Scientist: The target is a GP-PDE domain-containing protein from Bacillota.

Target sequence: MIVMAHRGYSNKAPENTMAAFELALKVGSDGIELDVHLSKDGKVAVIHDNNLDRTTSGTGPVGNLTMAELKELDAGSWFSPEFKGERLPTLREVLELIKDHDVLLNVETKMALGFEQLNQEVASLLDEYAMWERTIISSFNHYALVHFKQIRPQARTGILYNCGMVNPWEYAKGIDASALHANHRTIIPELVAAAQQNGMMVNVWTVDAAADIERVKLASVDGIITNVPERVRGLQ

Starting minibinder: GKIPVKVNIYIDDEGEINLNFKATYKGKEYGKQKRYYPNDKEETKGKSLEDYIKDVIKEVAKKVKPDADESDVDATVELKEN

Backbone model:
């Protein structure tokens, strides 16, 4: 079972920062998951929300600032004072970090409008770092996944979804996706087995509670996306 | 005066409940993030969101004023849009 650190080791370090990613690697996570947006000048910024307010010293839309302006913001103090001075990463910086580690990468694209440009910039970086074999692209915007496959047929994609879907592997196959990235509450062992028999990986999110970790392990999911990678490993 | 403690509640597109706490007192500041798990009684110690927030407010206030009690705190709780 693959253990993916959700936005890095986000239970112990500020989400979507180099500190969270470094800690995830240090504790032996099988991979990292992160969220990407475009800055005003078209750089790939690593941040979850459309707005800066929750996880940085800034306010307003991410897309209103250049990457240089985004780099001026404190991305750690919201989590705790010991992380004061953490900065928003670029995807390039994360790729530089992990290129020498044997870990998997899940890139979640967040944009409803402008997803084509975001996809192109992400794809160019994955080309540059030769990361296609180690990377899966996920999104709640399944139009963005279709577009990603159009510009890079070799890309593996995972559909994010929050609802109970009937035979979700048929829908995923129809858009050439490789994985179901399901809310863990929507899966049961029979669904997981059927999806796997139909060639789909089943990765579930966000699984932090001990009872939920046990339940999805017993369902034989392929991967767990978690804020608490050490807890998941300790329960294996 | 009282210790102002600001609590922002964020519920993201994945359904995670994130709580950002910030206390300020006489030039000291302290911030803390917590996640609230409504369906995990071990993690919440069986507490409601309200009671969990009240407990963390007390903890955070003591970081800027170690002898603080509930009567020393002026808390503002707000549900934020992402």
């Amino acid at each position: 079972m693959i253990v993916m650190a959700h936005r890095g080791y986000s239970n112990k370090a500020p989400e979507n920062t180099m500190a969270a990613f470094e800690l995830a690697l240090k504790v032996g996570s099988d991979g990292i998951e992160l969220d990407v947006h475009l800055s005003k000048d078209g750089k790939v910024a690593v941040i979850h929300d459309n707005n800066l307010d929750r996880t940085t010293s800034g306010t307003g839309p991410v897309g209103n600032l250049t990457m240089a302006e985004l780099k001026e913001l404190d991305a750690g103090s919201w989590f705790s004072p010991e992380f004061k001075g953490e900065r928003l990463p670029t995807l390039r910086e994360v790729l530089e970090l992990i290129k020498d580690h044997d870990v998997l990468l899940n890139v979640e694209t967040k944009m409803a409008l402008g997803f084509e440009q975001l996809n192109q910039e992400v794809a160019s970086l994955l080309d540059e770092y030769a990361m296609w074999e180690r990377t899966i692209i996920s999104s709640f915007n399944h139009y963005a996944l279709v577009h990603f496959k159009q510009i890079r047929p070799q890309a593996r994609t995972g559909i994010l979804y929050n609802c109970g879907m009937v035979n979700p592997w048929e829908y995923a196959k129809g858009i050439d996706a490789s994985a179901l990235h399901a809310n863990h509450r929507t899966i049961i062992p029979e669904l997981v087995a059927a999806a796997q028999q139909n060639g789909m990986m089943v990765n579930v999110w966000t699984v932090d509670a001990a009872a939920d970790i046990e339940r999805v392990k017993l369902a034989s999911v392929d991967g767990i996306i978690t804020n608490v990678p050490e807890r998941v490993r300790g329960l294996q | 005066g009282k210790i102002p403690v600001k609590v922002n509640i964020y519920i993201d597109d994945e359904g995670e409940i994130n709580l950002n706490f910030k206390a300020t007192y006489k030039g000291k500041e302290y911030g803390k993030q917590k996640r609230y798990y409504p369906n995990d009684k071990e993690e919440t110690k069986g507490k409601s969101l309200e009671d969990y927030i009240k407990d963390v407010i007390k903890e955070v206030a003591k970081k800027v004023k170690p002898d603080a009690d509930e009567s020393d705190v002026d808390a503002t709780v707000e549900l934020k849009e992402n």

Colleague: All structures and binding effects here are computed, not measured.

Scientist: What does D12E/D13L/R35Y do? Binder D12 and D13 form salt bridges with target R7 and K110, and binder R35 hydrogen-bonds to the target's S10 backbone.

Colleague: The modelled interaction gets much weaker, with no reliable binding pose. Leucine cannot replace D13's salt bridge, which may contribute.

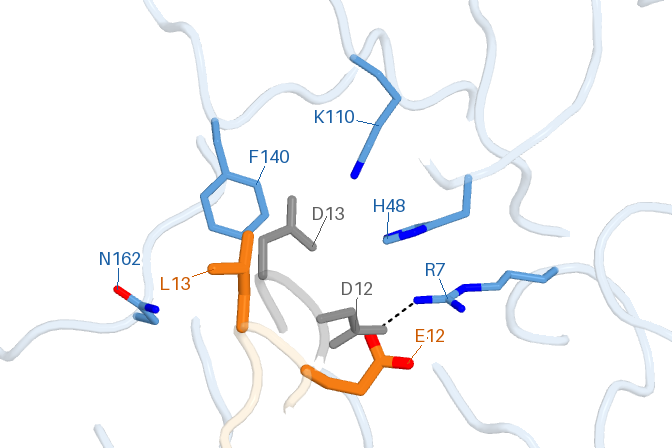
D13L and D12E near target R7, H48 and K110, with old side chains gray, new ones orange and target residues blue. Here and below, any dashes link polar atoms that lie close in one sampled model; the discussion ignores those that don't recur across predictions.

Scientist: And Y10Q/D12L/E14R/N18Q? Binder Y10 rests against target R54, which N18 grazes, while D12 and E14 pair with target R7.

Colleague: This is expected to reduce affinity sharply, and the binder's placement becomes uncertain. Removing both acids that face target R7 is a plausible cause.

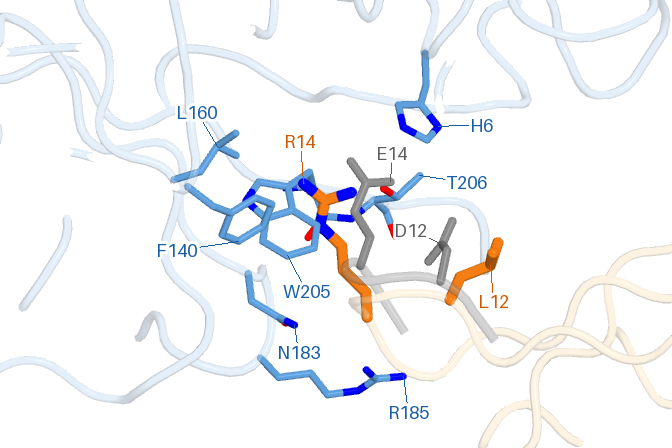
E14R and D12L overlaid on the earlier pose, near target H6, F140 and W205.

Scientist: What about Y10E/N18W/Y30W? The first two strand positions face target R54, and the third lies against target P81.

Colleague: It is predicted to destabilize the complex greatly, leaving no clear pose. Glutamate could pair with arginine, but perhaps tyrosine's flat ring suits R54 better, or the tryptophans crowd the interface.

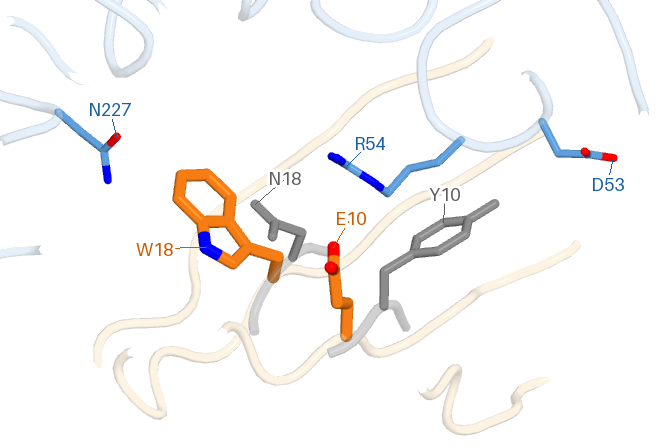
Y10E and N18W near target D53 and R54.

Scientist: How does E16Q/Q33M/K45G fare? Binder E16 hydrogen-bonds to target N227 beside the acidic D208, Q33 lies on target W78 and F79, and K45 has no lasting contact.

Colleague: The modelled interaction gets stronger, making this the best design so far. Q16 keeps the N227 bond, adds one to target D208 and touches target T206, while M33 preserves the old contacts. Relief of charge repulsion probably helps, though no replacement is isolated.

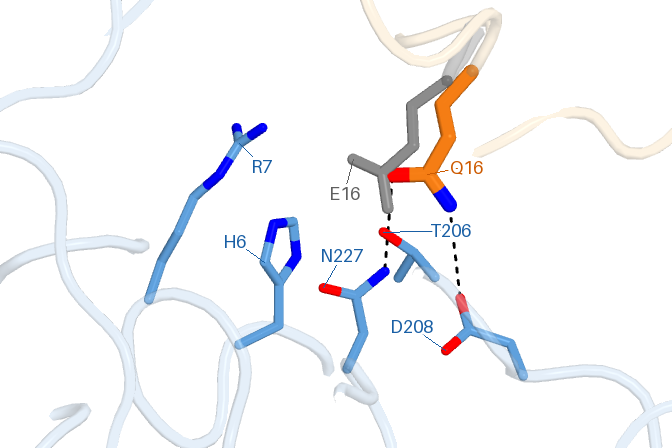
E16Q with target T206, D208 and N227.

Scientist: From there, what does Q16Y/N20W/R35H/Y37K do? Binder Q16 and Y37 hydrogen-bond to target D208, N20 bonds to the target's R54 backbone, and R35 touches target N227.

Colleague: It is expected to reduce affinity greatly, and no dependable pose emerges. Bulky rings may fit poorly where small amides made hydrogen bonds.

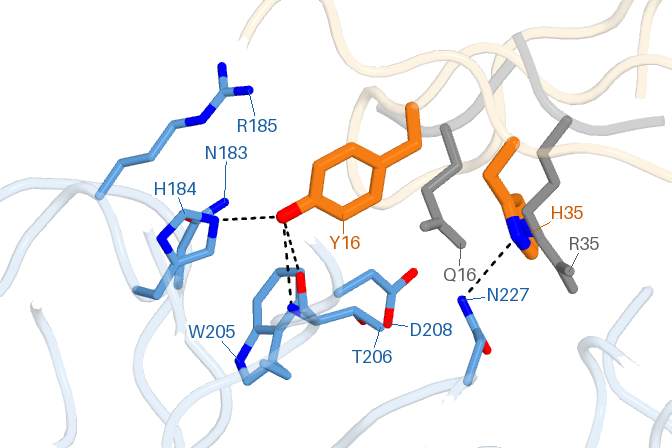
Q16Y and R35H near target W205, D208 and N227.

Scientist: And Y10N/E14N/N18Y/R35L? Binder Y10 and N18 face target R54, E14 bonds to target H6, R7 and T206, and R35 meets target N227.

Colleague: The modelled interaction becomes far weaker, without a settled pose. Neutral asparagine cannot keep the R7 salt bridge, one of several possible losses.

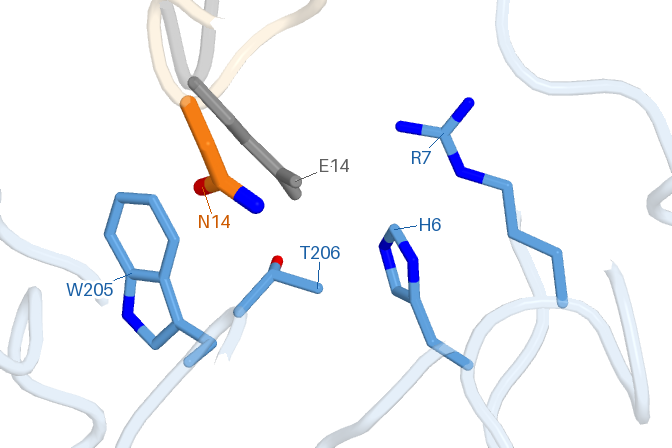
E14N overlaid on the earlier pose, with target H6, R7 and T206.

Scientist: What happens with D12P/D13M/G31Y/Y37F? Binder D12 and D13 pair with target R7 and K110, G31 skims the target's S77–P81 loop, and Y37 bonds to target D208.

Colleague: These are predicted to destabilize the complex severely, with placement unresolved. Lost charges, proline in a strand or crowding at position 31 could each matter.

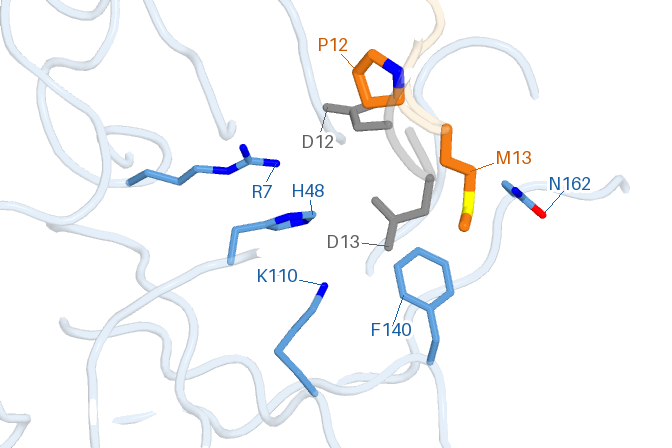
D13M and D12P near target R7, H48 and K110.

Scientist: And Y10E/N20E/N82Y? Binder Y10 and N20 contact target R54, and the terminal N82 touches target D49.

Colleague: Expected affinity is much reduced, and there is no trustworthy pose. Added acids apparently do not guarantee a better fit around R54, perhaps because target D53 adjoins it.

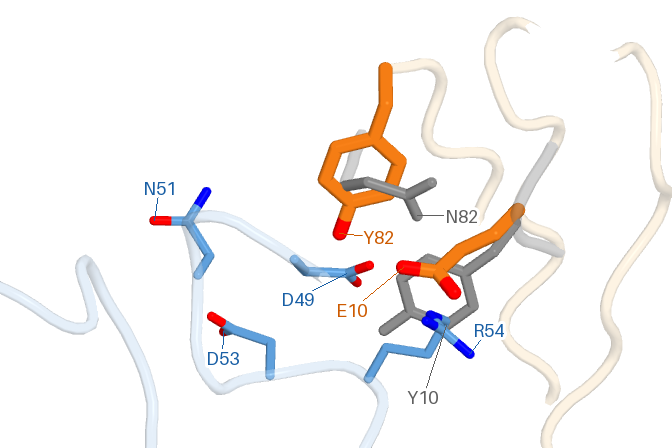
N82Y and Y10E overlaid on the earlier pose, near target D49, D53 and R54.

Scientist: What about G15M/D40S/A75S? Binder D40 grazes target A209, and the others lack steady contacts.

Colleague: It is predicted to stabilize the complex and is carried forward. M15 brushes target N162, while S40 and S75 have no steady partners. Binder D13 gains a backbone hydrogen bond to N162 and packing against target F140, although Q16 loses its bond to target D208. The turn around D13 may sit better, but the credit cannot be divided.

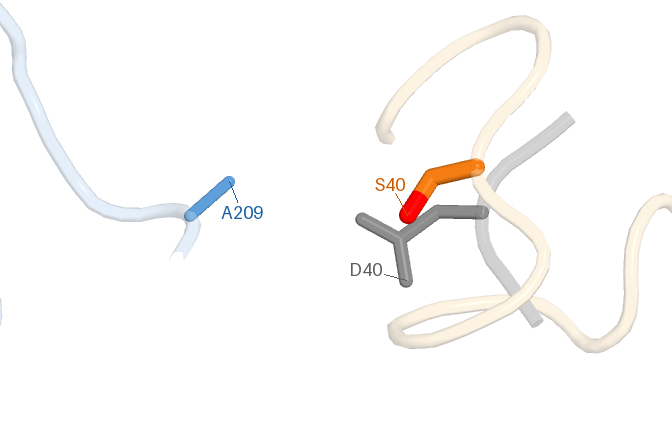
D40S beside target A209.

Scientist: How about K6S/N39D/K41P? None of these binder residues consistently touches the target.

Colleague: The modelled interaction gets much weaker, with no convincing pose. Contacts do not explain it; altered charge or loop shape might.

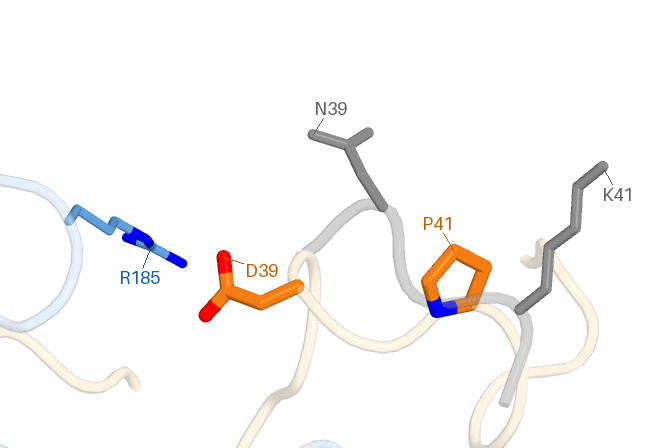
N39D and K41P overlaid on the earlier pose, with target R185.

Scientist: And Y52L/K65R/V73I, also at binder positions without steady contacts?

Colleague: Predicted affinity is essentially unchanged, so the best design so far stays. The new residues do not engage the target either, which probably explains it.

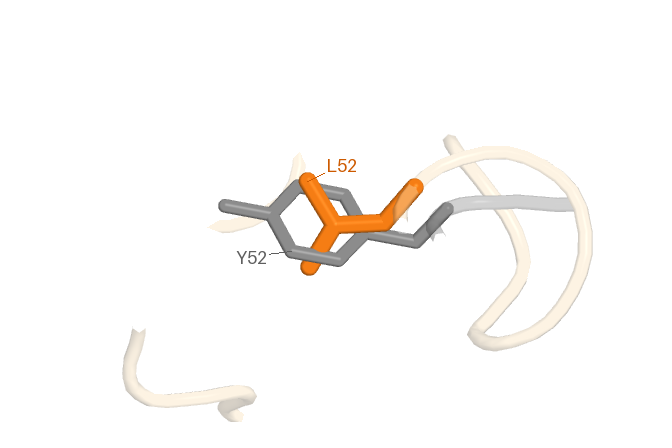
Y52L, with no target residue close enough to draw.

Scientist: What does E14D/R35K/E42A do? Binder E14 reaches target H6, R7 and F140, R35 touches target N227, and E42 skims target R231.

Colleague: It is expected to reduce affinity. D14 retains target W205 and T206 but loses H6, R7 and F140. K35 makes only glancing contact, and A42 has no steady partner. Aspartate keeps the charge but seems too short, though the other replacements may contribute.

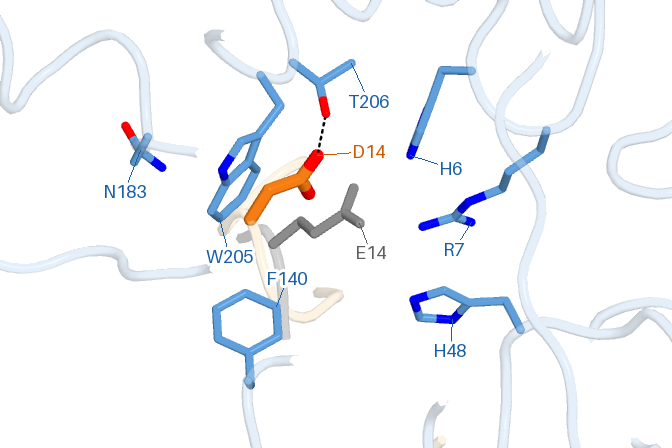
E14D among target H6, R7, W205 and T206.

Scientist: And D12L/D13L/N20R? The binder's aspartates engage target R7, H48 and K110, while N20 bonds to the target's R54 backbone.

Colleague: This is predicted to destabilize the complex greatly, leaving the pose undefined. Leucines would leave those polar groups without their partners, and arginine might repel R54.

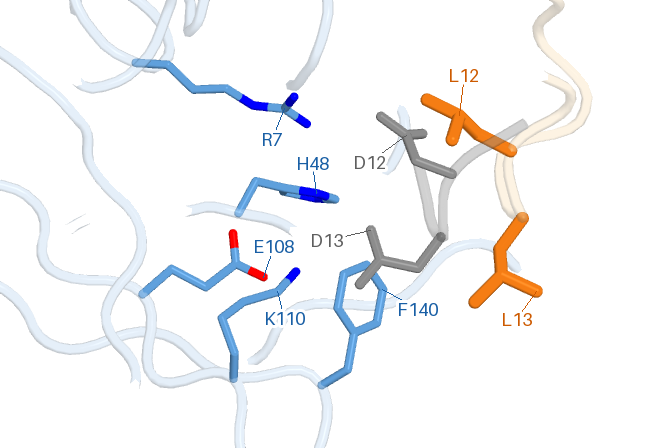
D13L and D12L near target R7, H48 and K110.

Scientist: What about Q16S/N20Q/Y37H? These binder residues hydrogen-bond to target N227, R54 and D208, respectively.

Colleague: The modelled interaction gets far weaker. S16 loses steady contact, Q20 only grazes R54, and H37 touches D208 without bonding. Binder M33 also loses its backbone bond to target F79. Polarity alone seems insufficient without suitable reach and geometry.

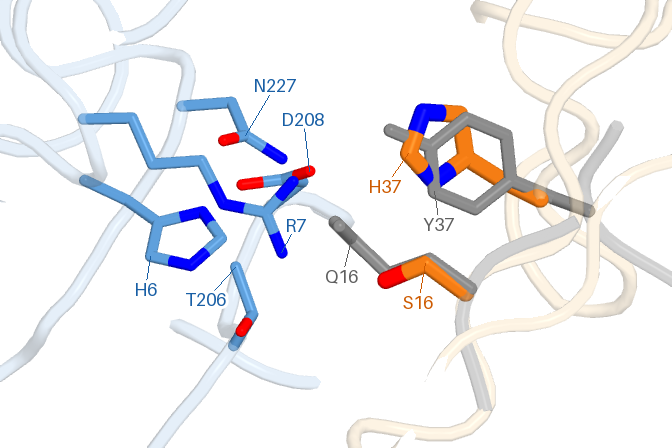
Y37H and Q16S near target D208 and N227.

Scientist: And E14T/M33R/E43Q? Binder E14 and E43 form salt bridges with target R7 and R231, and M33 lies against target W78 and F79.

Colleague: A large reduction in affinity is expected, with no reliable placement. Losing those salt bridges while putting a charge against the aromatic patch is a likely explanation.

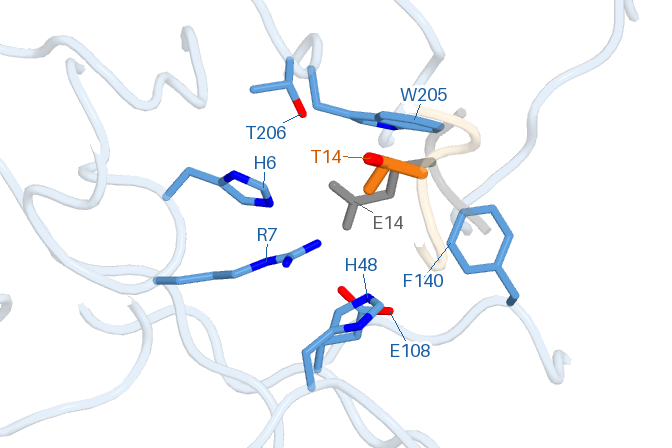
E14T overlaid on the earlier pose, among target H6, R7 and W205.

Scientist: How does N18S/M33A/Y37D/I57V fare? Binder N18 grazes target R54, M33 contacts target W78 and F79, Y37 bonds to target D208, and helical I57 has no steady contact.

Colleague: It is expected to enhance affinity and is kept. A33 retains its contacts and adds a backbone hydrogen bond to W78, perhaps because a smaller side chain lets the strand approach. S18 still grazes R54, and V57 remains uninvolved. D37 loses D208 and sits near the target's acidic D212, so it may merely be tolerated. Elsewhere, binder S40, E42 and N82 gain contacts with target A209, R231 and D49, respectively.

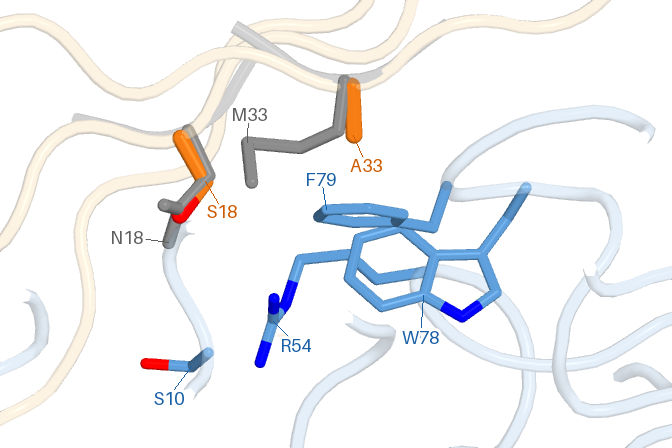
M33A and N18S near target R54, W78 and F79.

Scientist: Which design is best overall?

Colleague: That one, carrying G15M/E16Q/N18S/Q33A/Y37D/D40S/K45G/I57V/A75S. Its modelled interaction is much stronger than the starting design's.

Final sequence: GKIPVKVNIYIDDEMQISLNFKATYKGKEYGKAKRYDPNSKEETGGKSLEDYIKDVVKEVAKKVKPDADESDVDSTVELKEN

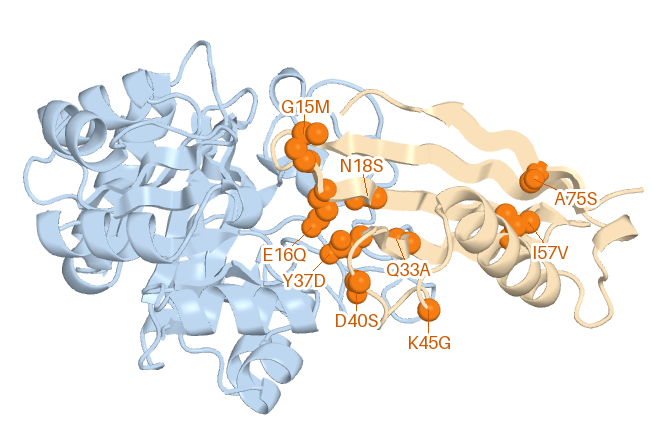
The final complex, with the target pale blue, the binder pale orange and changed side chains as orange spheres.

Scientist: So what does this target want from a binder?

Colleague: The predictions favor an acidic turn, with binder D12, D13 and a full-length E14 engaging target R7, H48, K110 and H6. They also favor neutral Q16 beside target D208 and N227, Y10's ring and N20's short amide at target R54, and a small residue at 33 whose backbone pairs with target W78 and F79. Binder Y30, R35, E43 and N82 add contacts with target P81, N227, R231 and D49, respectively.

They argue against stripping the turn's charge, changing the reach of hydrogen-bonding side chains or adding bulky rings along the contacting strands. Because the replacements come in groups, each preference remains an inference.